# Reshaping a minibinder against a putative DNA-binding protein

The target, a putative DNA-binding protein or one domain of it: MKHPLDNKTVDWCEEEFKSHIAIFERFAKVIQVVRTTPVATTREVQKKALPDLSRRSVQRYIKELIDAGYLKRHEKKDPMGTRLYPTEKVNELLGGAA

The starting binder: SRRALRRLIRILRRTILSTRRFLRFRPNNRRALRILRRARRMLRRVLRAQGLGEADFEALVNSEEEDEEEDEEEDD

Predicted structure:
Amino acid sequence: MKHPLDNKTVDWCEEEFKSHIAIFERFAKVIQVVRTTPVATTREVQKKALPDLSRRSVQRYIKELIDAGYLKRHEKKDPMGTRLYPTEKVNELLGGAA
Amino acid sequence: SRRALRRLIRILRRTILSTRRFLRFRPNNRRALRILRRARRMLRRVLRAQGLGEADFEALVNSEEEDEEEDEEEDD
Repeated sequence: MKHPLDNKTVDWCEEEFKSHIAIFERFAKVIQVVRTTPVATTREVQKKALPDLSRRSVQRYIKELIDAGYLKRHEKKDPMGTRLYPTEKVNELLGGAA
Repeated sequence: SRRALRRLIRILRRTILSTRRFLRFRPNNRRALRILRRARRMLRRVLRAQGLGEADFEALVNSEEEDEEEDEEEDD
């Protein structure tokens, strides 16, 4: 039982899917890098997770995750920059391999 | 922050809904299936961390209630 093919509806659904997953995947990549990188700074996150984004955009993603309780900053313990650490919430959030 | 958490929940819900709609047209798309499974798992865990359960999850992903508009006047 098929509707006549409606390429506009299919294209709209695909664009909506791509738009929402881009934001979702950016957050997921940031968390993954912070969780798996021994010394994770904003620079490492930008380089490894979000190389196509500006530093300001990367900092915005990091700030959202800190504000939500999934990451935390350690202040100036490291002259190379502020280190990021995952909180216990992120371990529960990811659970295992997707 | 309550605002940041609400935004994360909204992102997860929108990802789930849009991916389910996409899967109606591409039911065997492996990337979409993986994203749907991961996003559903993450939303359940976020809700559980707030003391909410499966009924709250189902209400969010089966509701057609529109999201609150957010102020777009933030830097960046």

All structures, and every judgement of whether binding rose, fell or held, came from computation rather than measurement.

## The acidic tail and the first helix

Design 1 introduced p.Glu73Asp into the binder's tail, where Glu73 had no lasting contact with the target. Binding was predicted to hold at about the level of the reference, the best design so far and here the starting binder. Asp73 was equally unengaged, which probably explained why shortening the side chain mattered little. The replacement was not kept.

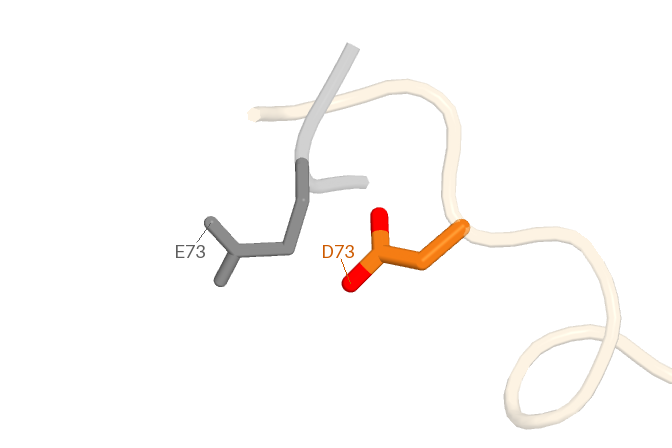
The p.Glu73Asp site, with the old binder laid onto the new pose and no target residue near enough to draw; close-ups show old side chains in gray, new ones in orange and target residues in blue. Dashes in these pictures mark polar contacts in a single prediction; a bond that most other predictions lack is treated as absent in the text.

Design 2 carried p.Arg21Asp in the first helix, where Arg21 formed a salt bridge with target Glu16. With this replacement, the modelled association weakened sharply, and no reliable placement on the target emerged. Aspartate would have put a negative charge opposite another, plausibly turning attraction into repulsion. The reference stood.

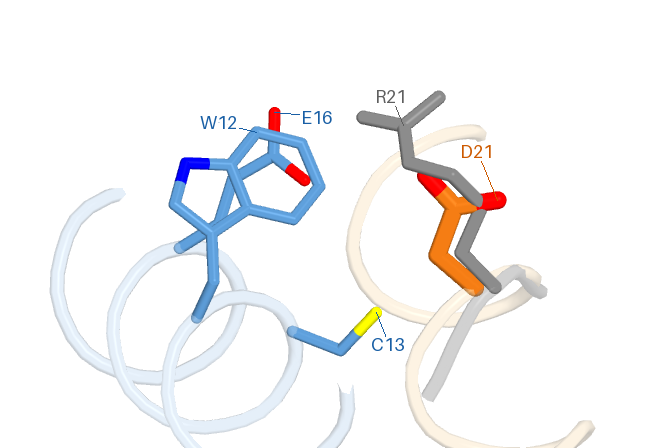
The p.Arg21Asp variant laid onto the earlier pose, beside target Trp12, Cys13 and Glu16.

Design 3 combined p.Leu12Glu and p.Phe22Trp in the same helix. Leu12 rested against target Phe24, and Phe22 against target Glu14 and Phe17. Once both were applied, predicted binding fell steeply, leaving no trustworthy complex, and the pair was dropped. A carboxylate suits an aromatic surface poorly, and tryptophan may have been too bulky, but their effects could not be separated.

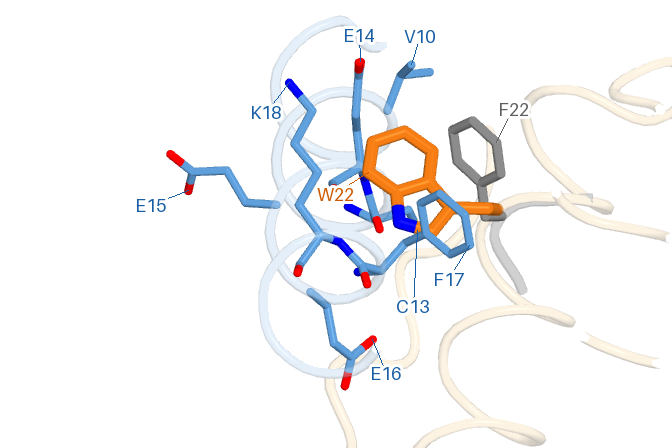
The p.Phe22Trp site laid onto the earlier pose, near target residues including Glu14 and Phe17.

Design 4 made p.Leu5Trp near the start of the first helix, where Leu5 only grazed target Ala68 and Tyr70. The variant was computed to bind far less favorably than the reference, with no dependable pose, and was discarded. Light contact evidently did not guarantee room for a large ring system.

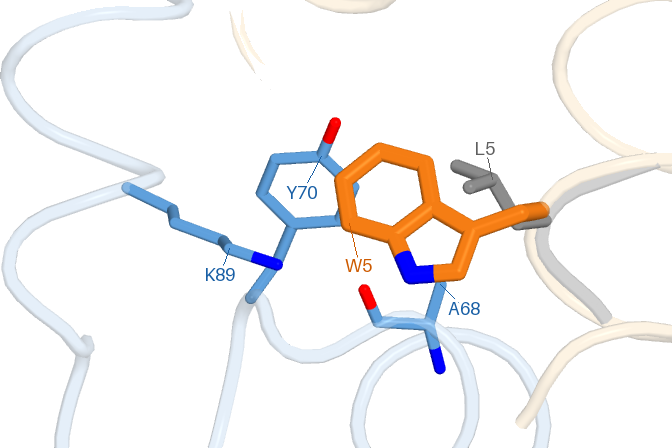
The p.Leu5Trp variant laid onto the earlier pose, beside target Ala68, Tyr70 and Lys89.

Design 5 tested p.Leu12Phe at the leucine lying against target Phe24. The predicted consequence was a large improvement in binding. Phe12 kept that partner, probably offering it a broader nonpolar face. Elsewhere, binder Leu8 gained contact with target Phe27, and both binder Ser18 and the backbone of binder Arg14 formed hydrogen bonds to target His20, suggesting a better-seated helix. This design became the reference.

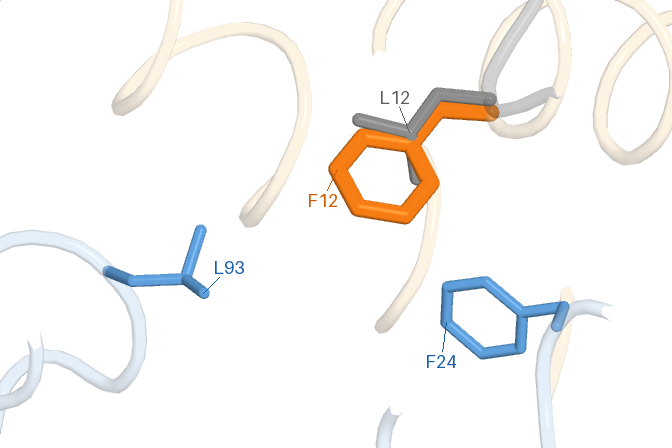
The p.Leu12Phe replacement beside target Phe24 and Leu93.

Design 6 paired p.Ser1Leu with p.Phe22Trp. Ser1 shared a backbone-to-backbone hydrogen bond with target Asp67, while Phe22 lay on target Glu14 and Phe17. With these changes, binding was expected to weaken greatly, and the binder's placement became uncertain. Neither was retained. Trp22 had now appeared in two poorly ranked designs, which cast suspicion on it, although it was never tested alone.

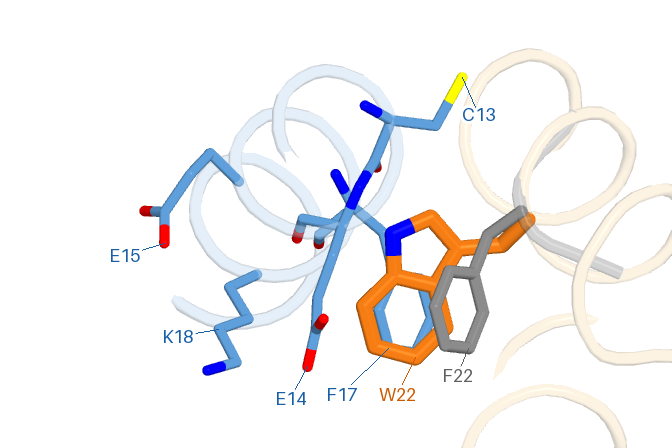
The p.Phe22Trp site laid onto the earlier pose, with target Cys13, Glu14, Glu15, Phe17 and Lys18.

## The central faces of both helices

Design 7 joined p.Ala39Ile, in the second helix, to p.Glu73Asp in the tail. Ala39 touched target Phe24, and Glu73 had no steady partner. When the pair was applied, computed binding went up, and this design became the reference.

Ile39 remained against target Phe24, while Asp73 stayed unengaged. Binder Thr15 shifted its packing from target Phe24 to His20 and lost a hydrogen bond to the His20 backbone, and binder Ile35 lost touch with target Glu25. Isoleucine may have filled the space beside Phe24 better than alanine. The neutral result for Asp73 in design 1 supported that reading, though it came from an earlier background.

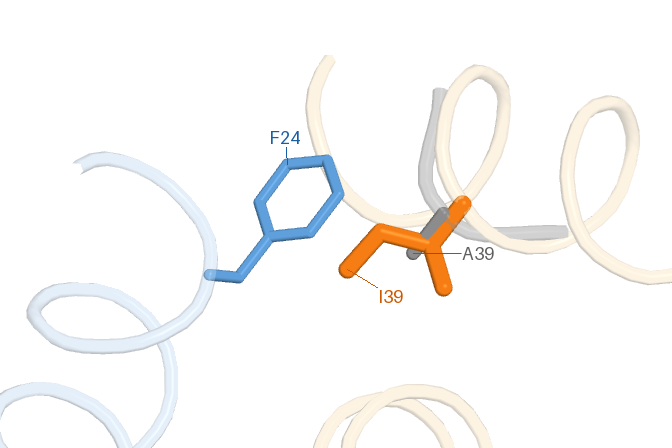
The p.Ala39Ile replacement beside target Phe24.

Design 8 brought together p.Leu8Gln and p.Ile11Val in the first helix. Leu8 lay against target Phe27 and Tyr70, and Ile11 against target Ile23. The variant was predicted to bind much less favorably than the reference and had no convincing pose, so it was set aside. One replacement added polarity and the other removed bulk, and either could have loosened this hydrophobic patch.

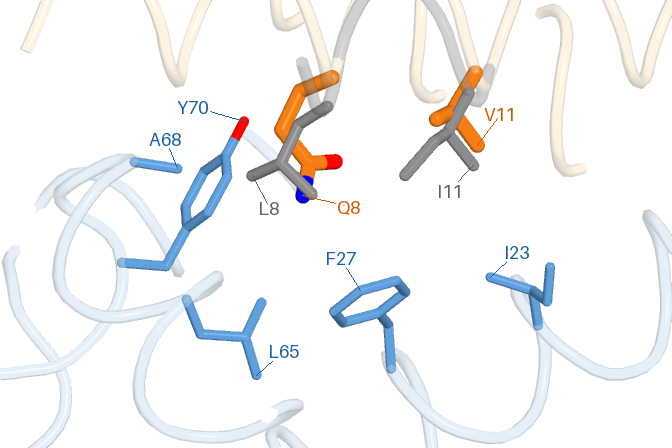
The p.Leu8Gln and p.Ile11Val replacements with target Ile23, Phe27, Leu65, Ala68 and Tyr70.

Design 9 introduced p.Arg31Val in the second helix, where Arg31 leaned on target Ile21 and formed a salt bridge with target Glu25. Predicted binding worsened greatly, and the complex could not be modelled with confidence. Valine has neither the reach nor the charge of arginine, so both interactions were probably forfeited. Arg31 stayed.

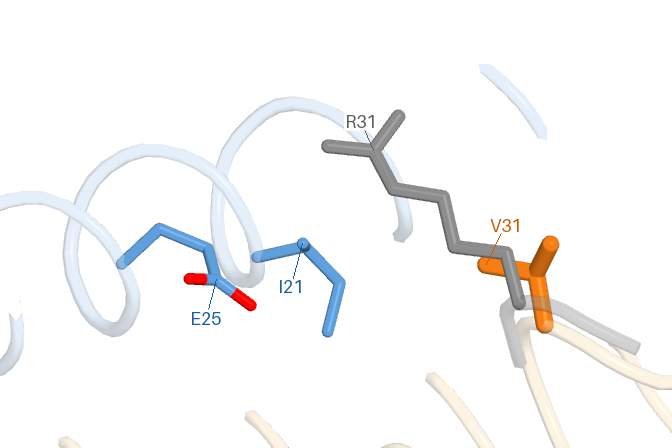
The p.Arg31Val replacement near target Ile21 and Glu25.

Design 10 combined p.Arg14Asn and p.Arg45Tyr, one in each helix. Arg14 now only brushed target His20, while Arg45 lay against target Leu93 and Gly95. With both applied, the modelled association weakened severely, yielding no reliable arrangement, and the reference was unchanged. Removing two positive charges, or placing a rigid ring where a flexible chain had fitted, may have been responsible.

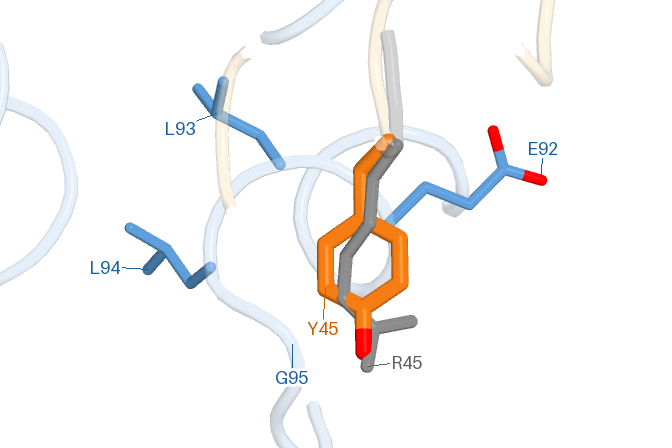
The p.Arg45Tyr replacement near target Glu92, Leu93, Leu94 and Gly95.

Design 11 carried p.Thr19Trp and p.Arg38Tyr. Thr19, in the first helix, touched target Phe17, and Arg38, in the second, touched target Phe24. Under these replacements, expected binding dropped far below the reference, with no credible pose, and both were abandoned. Although each offered a ring to an aromatic partner, one or both may have crowded an already occupied surface.

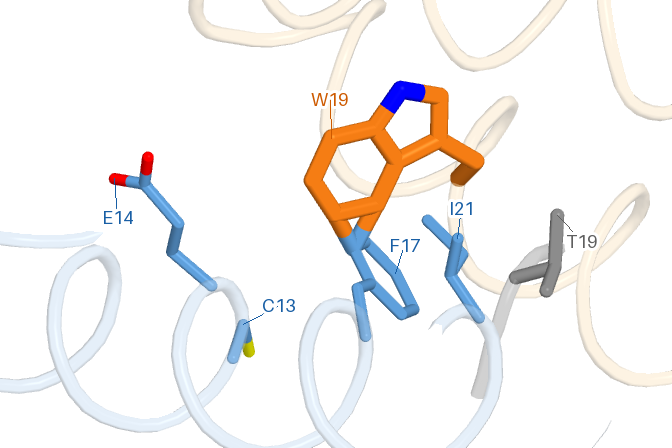
The p.Thr19Trp replacement with target Cys13, Glu14, Phe17 and Ile21.

## The aromatic contacts and the interface rim

Design 12 applied p.Phe12Trp and p.Phe25Tyr to the first helix. Phe12 met target Phe24, and Phe25 met target Val10 and Cys13. This variant was predicted to bind less favorably than the reference and was not kept.

Both new rings retained their partners and reached further, Trp12 to target Leu93 and Tyr25 to target Pro4 and Thr9. Binder Leu5 also settled against target Tyr70. However, binder Ile11 lost target Ile23, and binder Ser18 lost its hydrogen bond to target His20. The larger rings may have displaced the helix, gaining peripheral contacts at the expense of central ones.

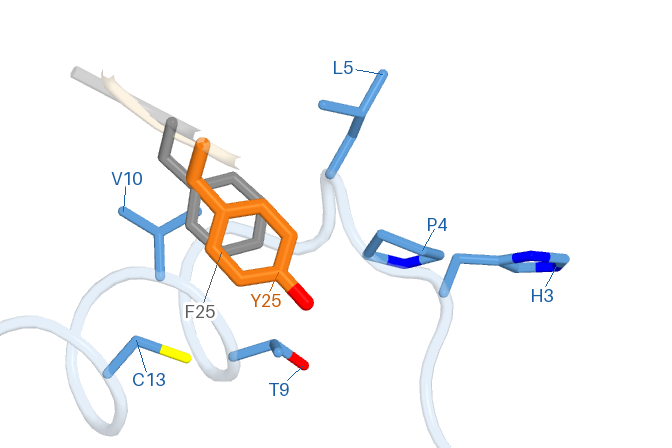
The p.Phe25Tyr replacement near target residues including Pro4, Thr9, Val10 and Cys13.

Design 13 made p.Leu5Phe at the leucine that skimmed target Ala68 and Tyr70. The computed effect was a large loss of binding, with the binder's position left in doubt, so Leu5 remained. Together with design 4, this suggested that aromatic bulk fitted poorly here, although leucine's faint contacts did not explain the size of either loss.

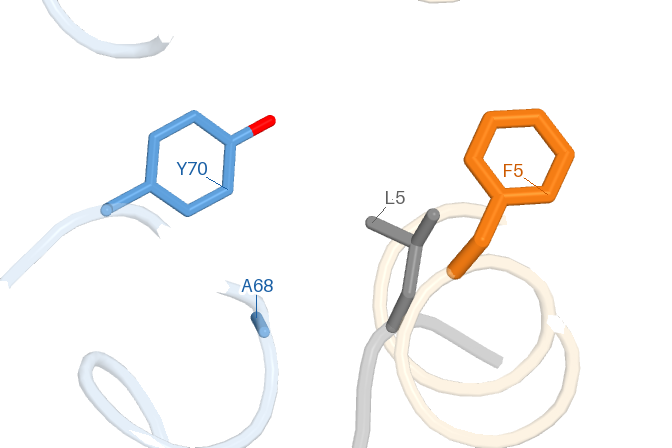
The p.Leu5Phe replacement beside target Ala68 and Tyr70.

Design 14 paired p.Phe25His with p.Arg31Lys. Phe25 covered target Val10 and Cys13, while Arg31 touched target Ile21 and paired with target Glu25. When both were introduced, predicted binding weakened greatly, and neither was carried forward. His25 kept only Cys13, and Lys31 had no lasting target contact. The smaller, more polar ring probably covered its site less well, and lysine's positive charge was not enough to preserve the salt bridge in this design.

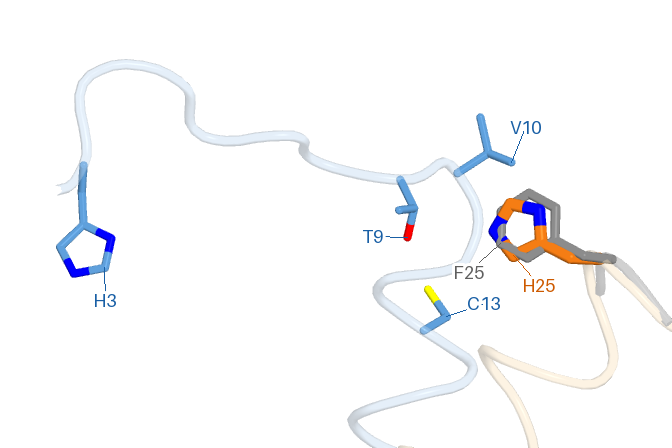
The p.Phe25His replacement with target His3, Thr9, Val10 and Cys13.

Design 15 tested p.Arg21Phe at the arginine paired with target Glu16. With this replacement, modelled binding fell sharply and no pose could be trusted, so the reference stood. Since a neutral ring fared badly just as aspartate had, loss of the salt bridge offered a common explanation that did not require repulsion.

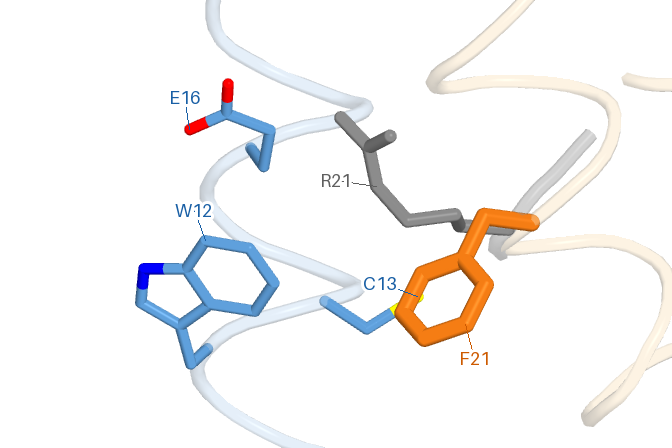
The p.Arg21Phe variant laid onto the earlier pose, beside target Trp12, Cys13 and Glu16.

Design 16 combined p.Ser18Tyr and p.Arg26Phe. Ser18, in the first helix, sat against target Glu16 and His20 and hydrogen-bonded to the latter. Arg26, in the binder's connecting loop, scarcely reached target Val10. The variant was expected to bind far less favorably than the reference, lacked a dependable pose and was dropped. Tyrosine may have been too large for serine's close-fitting site, though the loop replacement could also have contributed.

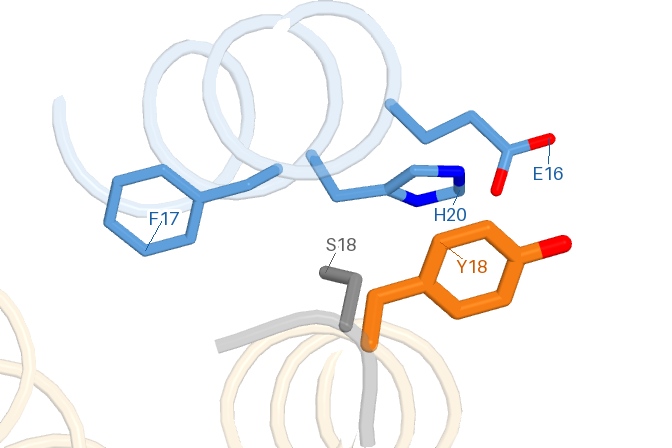
The p.Ser18Tyr variant laid onto the earlier pose, with target Glu16, Phe17 and His20.

Design 17 introduced p.Ala49Gln at the end of the second helix and p.Glu74Leu in the tail. Ala49 made only glancing contact with target Glu92, and Glu74 had no steady partner. Predicted binding improved, and this design became the reference.

Gln49 lay against target Lys89 and hydrogen-bonded to its backbone and to target Tyr70. Leu74 nestled against target Ile23, Phe27 and Tyr61, while its backbone hydrogen-bonded to target Arg26 and Tyr61. Binder Asp76 also gained a hydrogen bond to target Ser57. The amide apparently reached polar partners beyond alanine's range, and leucine seemed to anchor the tail on a hydrophobic patch, but neither was tested separately.

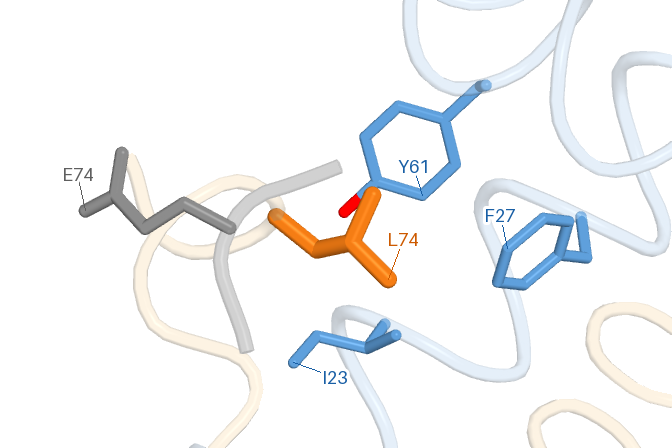
The p.Glu74Leu site, with the old binder laid onto the new pose, beside target Ile23, Phe27 and Tyr61.

## What the target asked of a binder

Design 17 was the best overall, carrying p.Leu12Phe, p.Ala39Ile, p.Ala49Gln, p.Glu73Asp and p.Glu74Leu. Its interface was modelled with confidence, and its predicted binding was far better than that of the starting binder.

The final sequence: SRRALRRLIRIFRRTILSTRRFLRFRPNNRRALRILRRIRRMLRRVLRQQGLGEADFEALVNSEEEDEEEDEDLDD

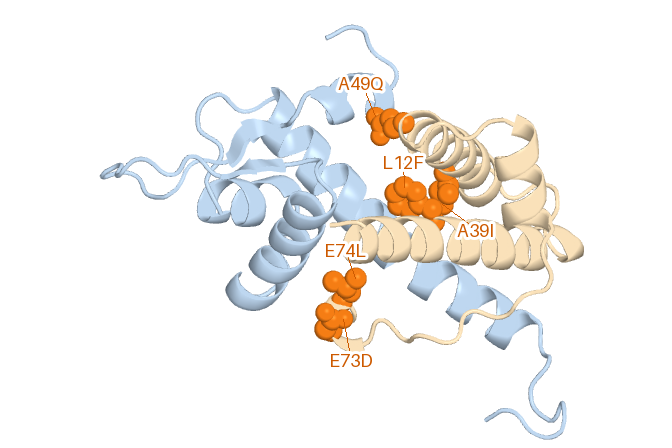
The final complex, with the target in pale blue, the binder in pale orange and side chains that differ from the start as orange spheres.

The predictions favored closely fitted nonpolar side chains around target Phe24. Phenylalanine at binder position 12 gave the clearest gain, and Ile39 and Met42 shared that surface. Binder Leu8, Ile11 and Leu74 covered the neighboring patch at target Ile23 and Phe27. Further along, the favored designs kept binder Phe22 against target Phe17 and binder Phe25 against target Val10 and Cys13.

Among polar contacts, the predictions favored arginine at binder positions 21 and 31, opposite target Glu16 and Glu25. The best design also kept a small hydrogen-bonding Ser18 beside target His20 and extended Gln49 toward target Tyr70 and Lys89.

The predictions argued against giving up either of those salt bridges or placing an aromatic ring at binder position 5. Less certainly, because the replacements came in pairs, they disfavored polar groups at binder positions 8, 12 and 25, and larger rings at positions 12, 18, 19 and 22. Fit appeared to matter more than added bulk or extra contacts.